A nanobody against the phospholipase A2 chain HDP-1P

A tryptophan on a helix of HDP-1P, a basic phospholipase A2 chain from Vipera nikolskii, lay among side chains from the starting nanobody's framework and binding loops (CDRs). All structures and binding effects described here were computed, and none was measured in an experiment.

Target sequence: NLFQFAKMINGKLGAFSVWNYISYGCYCGWGGQGTPKDATDRCCFVHDCCYGRVRGCNPKLAIYAYSFKKGNIVCGKNNGCLRDICECDRVAANCFHQNQNTYNKNYKFLSSSRCRQTSEQC

Starting nanobody: EVQLVESGGGLVQPGRSLTLSCAASGFTRRILSQGWYRQAPGKQRELVAAIDDENTKYADSVKGRFTISRDNAKNSIYLQMNSLRPEDTALYYCAALVFEGGHLRLYWGQGTQVTVSS

Co-folded model of the target and the binder:
């Protein structure tokens, strides 16, 4: 679920890191339109697309198993849709970590008016 | 619905102290973390301090001078601000990140002004 995803982000990137991704760019948080602003925003776009492919579970509410081993996210024994959700979240958290060097704080709390380009399709 | 109300701002001289308070109401949701942000004129809102059940974090510019704390019985967080400097002048906002109904929602207070000048 999204609480687990938030904890996963904090575990991968450091305590309180999820605050940096709650309202970032056009796709991180509640947004979902336009062209992703940068690599970090594209992580969120891809994550949104990943959730859209999940069948049989609500990705926002379903509880999956995961752990950290030596700083790596390990999706545990999960069946069907729970495995898919955990992988969506793991990939996104790793994507945020890999793209920290281009994180742009000016895209925090970006106005929705800056996201009115043609929406990219999954 | 969660509401956050800040208090304790004011005009103070450099080197003095203030305590900001933030009372939360409308809860029973799962709070992930709470924090203080500030926004100076013409600048973007920046994190000052954050707190959850296990950890605290501070902006580098306030480490050693500011302390965040939480009183769960009163559903309140506090920011003790010592050794205030003119660059600490800003509108200070309380914020909470709450998991409810399958969503992570960010709530803000209205802000309380802190002005540090001679």
């Amino acid at each position: 679920n999204l609480f687990q995803f938030a904890k996963m982000i904090n575990g991968k990137l450091g305590a309180f890191s999820v605050w940096n991704y709650i309202s970032y760019g056009c796709y991180c948080g509640w947004g979902g339109q336009g062209t992703p602003k940068d690599a970090t925003d594209r992580c969120c776009f891809v994550h949104d697309c990943c959730y859209g492919r999940v069948r049989g579970c609500n990705p926002k509410l379903a509880i999956y198993a995961y752990s950290f081993k030596k700083g790596n996210i390990v999706c545990g024994k999960n069946n069907g849709c729970l495995r898919d959700i955990c992988e969506c979240d793991r990939v996104a958290a790793n994507c945020f970590h890999q793209n920290q060097n281009t994180y742009n704080k000016n895209y925090k709390f970006l106005s929705s008016s800056r996201c009115r380009q043609t929406s990219e399709q999954c | 619905e969660v509401q956050l109300v800040e208090s304790g701002g004011g005009l103070v001289q450099p080197g003095r102290s203030l305590t900001l308070s933030c009372a939360a109401s409308g809860f029973t949701r799962r709070i992930l973390s709470q924090g203080w942000y500030r926004q100076a004129p013409g600048k973007q809102r920046e994190l000052v301090a954050a707190i959850d059940d296990e950890n605290t974090k501070y902006a580098d510019s306030v480490k050693g001078r500011f302390t965040i704390s939480r009183d769960n019985a009163k559903n309140s967080i506090y920011l003790q601000m010592n050794s205030l400097r003119p660059e600490d002048t800003a509108l200070y906002y309380c914020a909470a990140l709450v998991f409810e109904g399958g969503h992570l929602r960010l709530y803000w207070g209205q802000g309380t002004q802190v002005t540090v000048s001679s």

Numbering ran sequentially along each chain, without an antibody scheme, making that tryptophan W19. Each mutant was compared with the parent sequence, the best nanobody up to that point.

1. D52L and A95W changed a CDR2 aspartate that touched target F16 and a CDR3 alanine against target W19. The pair was predicted to be severely damaging. No reliable binding arrangement emerged; the tryptophan may have been too bulky, but neither mutation was tested alone.

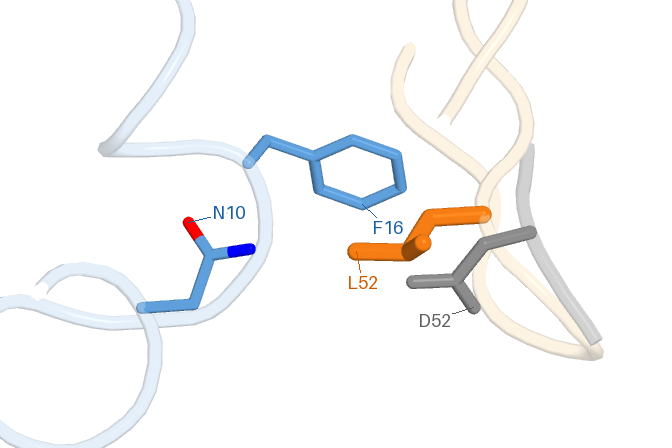
D52L beside target N10 and F16, with the old side chain gray, the new one orange and target residues blue. Here and below, any dashes link polar atoms that lie close in one sampled model; the description keeps to bonds found in a majority of the models.

2. S33V replaced a CDR1 serine that touched target F16 and hydrogen-bonded to W19, while L106F enlarged a CDR3 leucine against target W19, I22 and F109. This mutant was also predicted to be highly damaging and could not be placed with confidence. Losing the serine hydroxyl or crowding W19 could have been responsible.

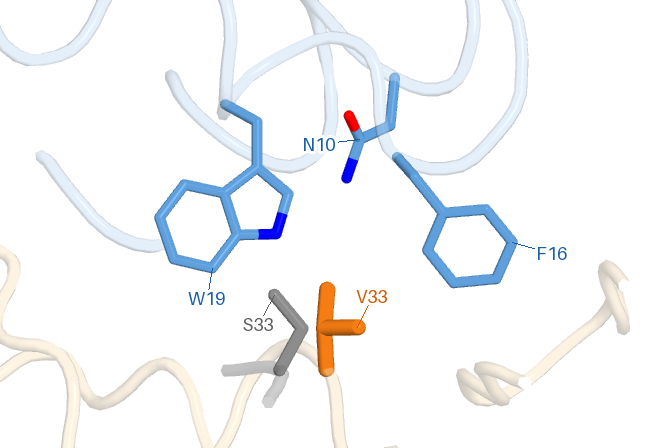
S33V with target N10, F16 and W19.

3. N55G removed a CDR2 side chain touching target A15 and F16, and F99L replaced a CDR3 ring lying on target N1, L2 and F3. Together they were predicted to be damaging. The glycine only grazed F16, the leucine missed N1, and several other contacts shifted. Both smaller residues probably covered the target less well.

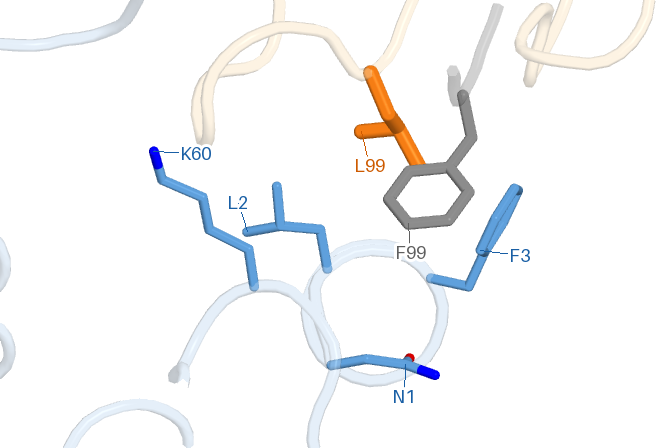
F99L near target N1, L2, F3 and K60.

4. R30N and L32F altered CDR1, where both old residues touched target F3 and the leucine also met K7. Predicted to be slightly advantageous, this mutant became the parent sequence. Binder N30 made no lasting contact, but F32 spanned target F3, A6, K7 and V18. That broader coverage may have outweighed contacts lost by binder S33 and L104, though the two mutations were never separated.

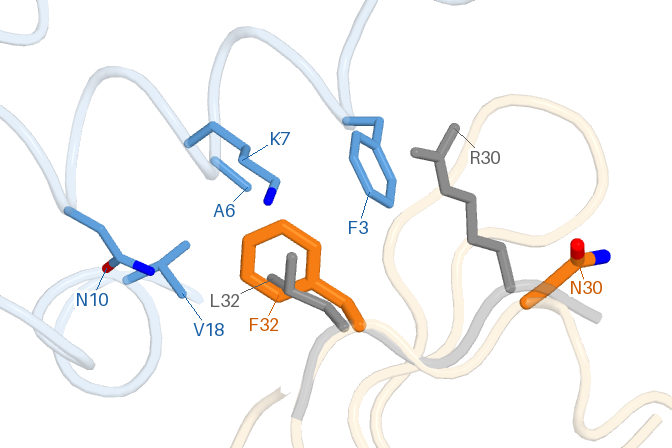
L32F and R30N with target F3, A6, K7 and V18.

5. N55G, at the asparagine against target A15 and F16, was combined with G102L and H103Q in CDR3. G102 had only brushed target L2, K60 and L61, while H103 rested on K60. The prediction was mildly damaging. Binder L102 met target K60 and L61, with a backbone hydrogen bond to K60, Q103 touched target W30, and binder E54 formed a salt bridge with target K7. Lost packing at binder position 55 may have offset these gains.

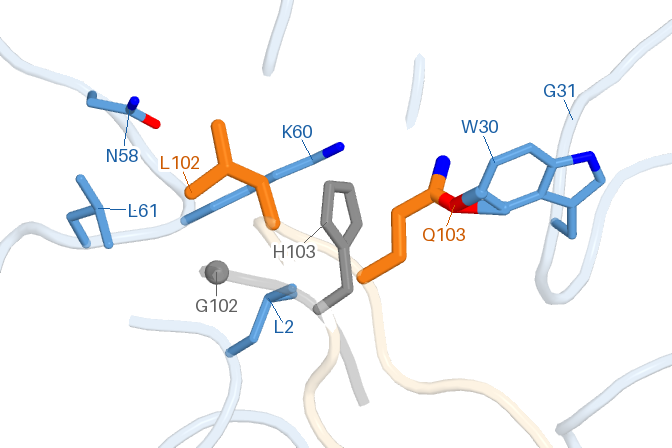
G102L and H103Q near target L2, W30, K60 and L61.

6. H103Q alone replaced the histidine against target K60. It was predicted to be tolerated, with essentially no change, and was not kept. The glutamine lay against target W30 instead, and some contacts elsewhere came or went. This neutral side chain apparently traded one partner for another.

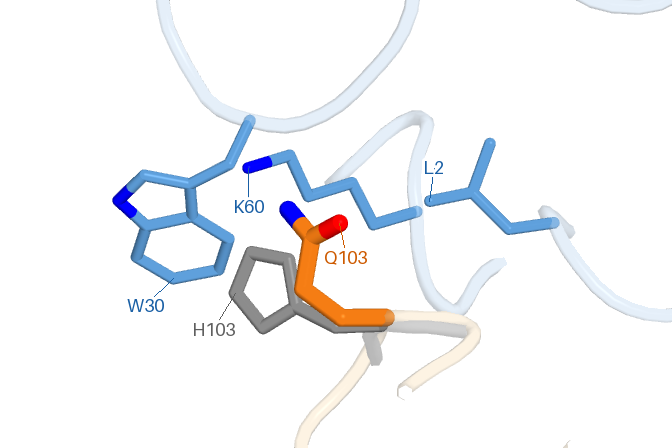
H103Q with target L2, W30 and K60.

7. Q34M changed a CDR1 residue that skimmed target W19, and F99L replaced the ring on target N1, L2 and F3. The combination was predicted to be damaging. The methionine remained marginal, the leucine missed N1, and binder Q44 switched its hydrogen bond from target N106 to the K105 backbone. Loss of the ring was a plausible cause.

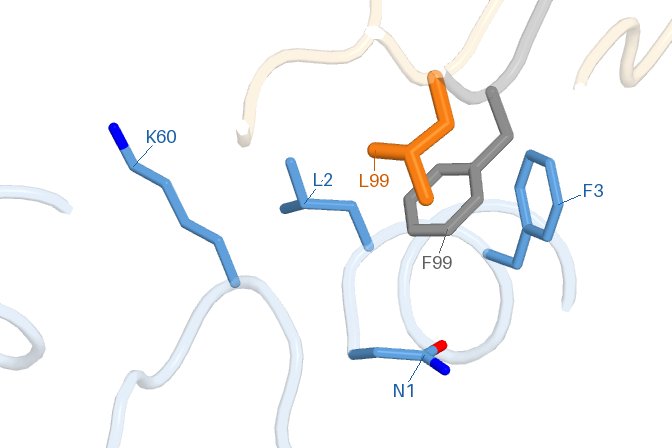
F99L beside target N1, L2, F3 and K60.

8. H103E put an acidic side chain where histidine had touched target K60. This mutation was predicted to be advantageous and was carried forward. The glutamate touched target W30 and K60 and formed a salt bridge with the lysine. Since the similarly sized but neutral glutamine had brought no gain, charge pairing was the likely reason.

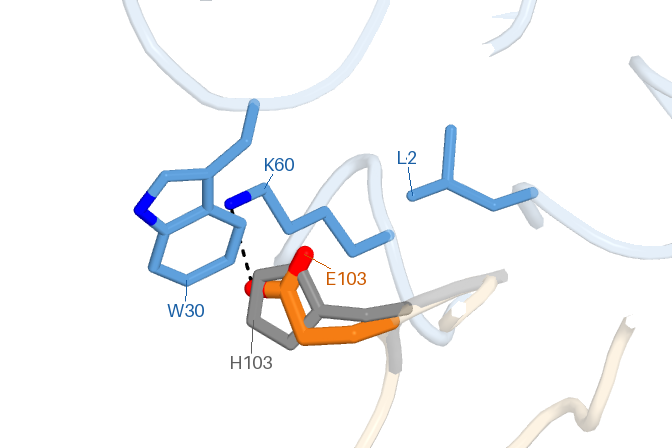
H103E with target L2, W30 and K60.

9. Q34R, L97I and L106I all lay around target W19. The glutamine had scarcely reached it, whereas both CDR3 leucines touched W19 and I22, and L106 also met target F109. The trio was predicted to be advantageous and entered the parent sequence. The arginine stayed peripheral, I97 kept both partners, I106 lost target I22, and binder L104 regained target L2. Isoleucine's branching may have fitted better, but the contacts did not explain the gain or single out a mutation.

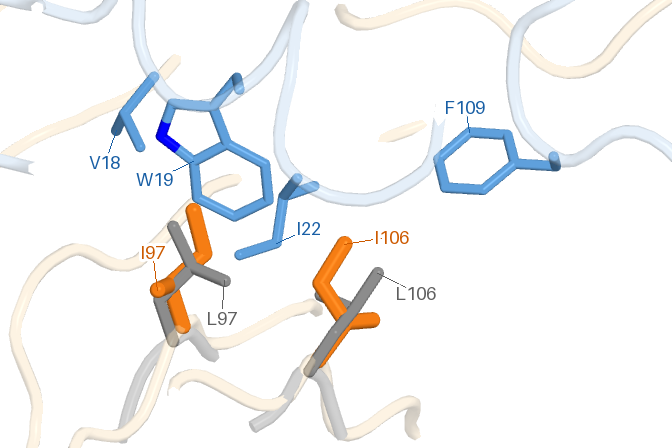
L106I and L97I among target V18, W19, I22 and F109.

10. K57M removed the charge from a CDR2 residue lying against target F16. It was predicted to be tolerated, without clear benefit, so the parent sequence stayed. Methionine kept the contact, suggesting that the lysine's hydrocarbon stem mattered more than its charge.

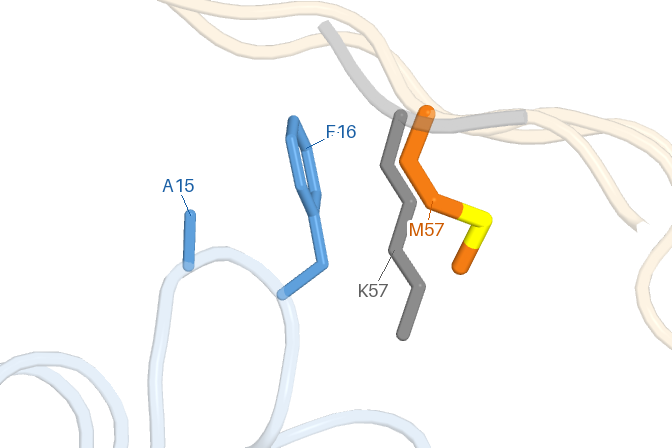
K57M beside target A15 and F16.

11. N55W enlarged the residue touching target A15 and F16, and I97R put a charge where isoleucine met target W19 and I22. A severely damaging effect was predicted, with no dependable binding arrangement. Burying arginine among nonpolar groups was probably costly, although the bulky tryptophan could also have interfered.

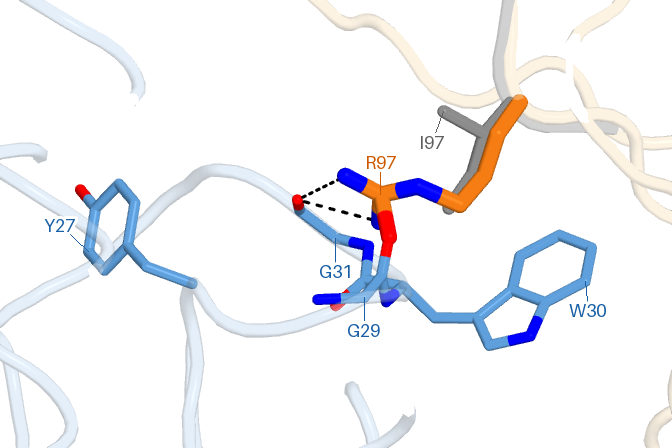
I97R, with the old binder overlaid on the new pose, near target Y27, G29, W30 and G31.

12. F99L alone replaced the phenylalanine covering target N1, L2 and F3. It was predicted to be damaging. Leucine kept L2 and F3 but lost N1, and binder E103 lost its salt bridge to target K60. The ring therefore seemed to cover the target's N-terminus and perhaps also to position CDR3.

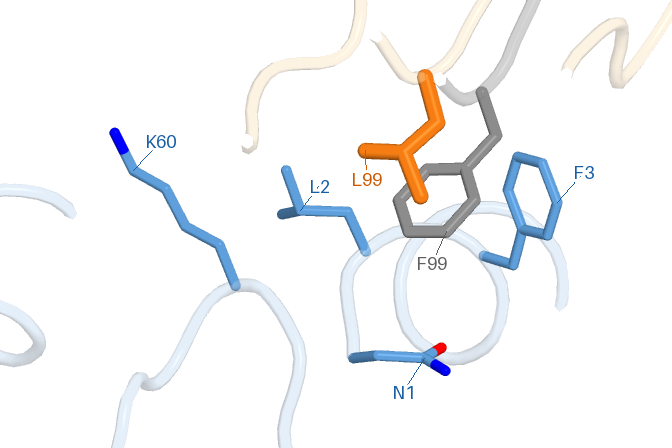
F99L with target N1, L2, F3 and K60.

13. F32K, F99A and L104M changed three hydrophobic residues. F32 had touched target F3, A6, K7 and V18, F99 the target's N-terminal residues, and L104 target L2 and I22. The mutant was predicted to be very damaging. The lysine retained only F3, the alanine had no stable partner, and the methionine met F3 and I22. Removing both rings likely stripped much of the packing from this patch, though individual effects were unresolved.

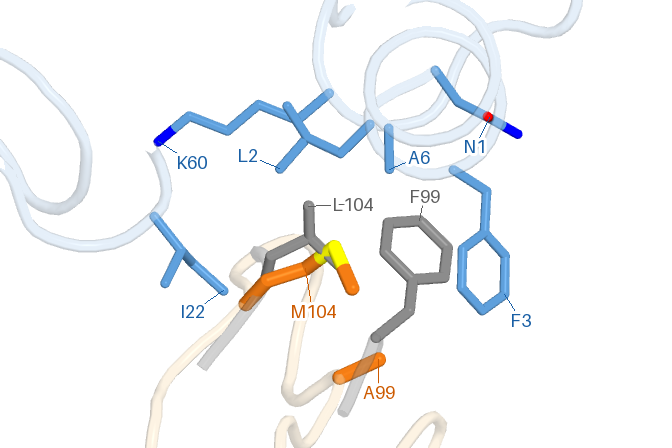
L104M and F99A near target N1, L2, F3, A6 and I22.

14. K57W placed a large aromatic where lysine touched target F16. This mutation was predicted to be tolerated, making little difference, and was not adopted. The tryptophan also touched F16, and added CDR3 contacts brought no evident benefit. As with methionine, the position appeared permissive.

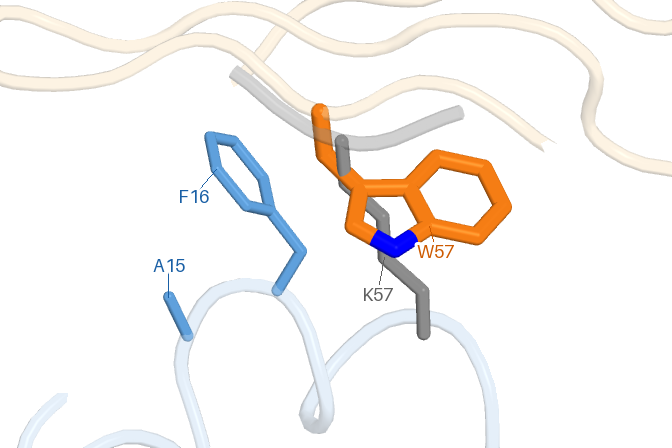
K57W beside target A15 and F16.

The best design was mutant 9, which carried R30N, L32F, Q34R, L97I, H103E and L106I. Together these mutations were predicted to be strongly advantageous over the start, with a confidently modelled interface.

Final nanobody: EVQLVESGGGLVQPGRSLTLSCAASGFTRNIFSRGWYRQAPGKQRELVAAIDDENTKYADSVKGRFTISRDNAKNSIYLQMNSLRPEDTALYYCAAIVFEGGELRIYWGQGTQVTVSS

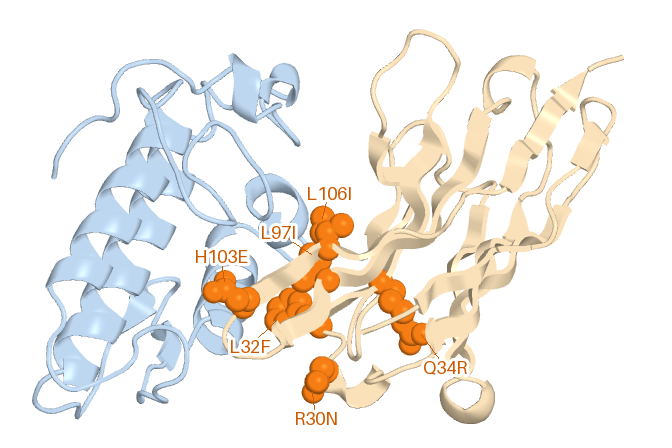
The final complex, with the target pale blue, the binder pale orange and side chains that differ from the start as orange spheres.

The predictions favored a largely nonpolar cradle for target W19, built from binder Y37, A50, A95, I97 and I106, with a hydrogen bond from S33. They also favored phenylalanines at binder positions 32 and 99 around target F3, and a glutamate at 103 facing target K60. Binder D52 and N55 lined target F16, while position 57 accepted lysine, methionine or tryptophan. The clearest change to avoid was shrinking binder F99. Evidence from combined mutations also argued against positive charge at binder positions 32 or 97, aromatic bulk at 95 or 106, and replacing S33, D52 or N55.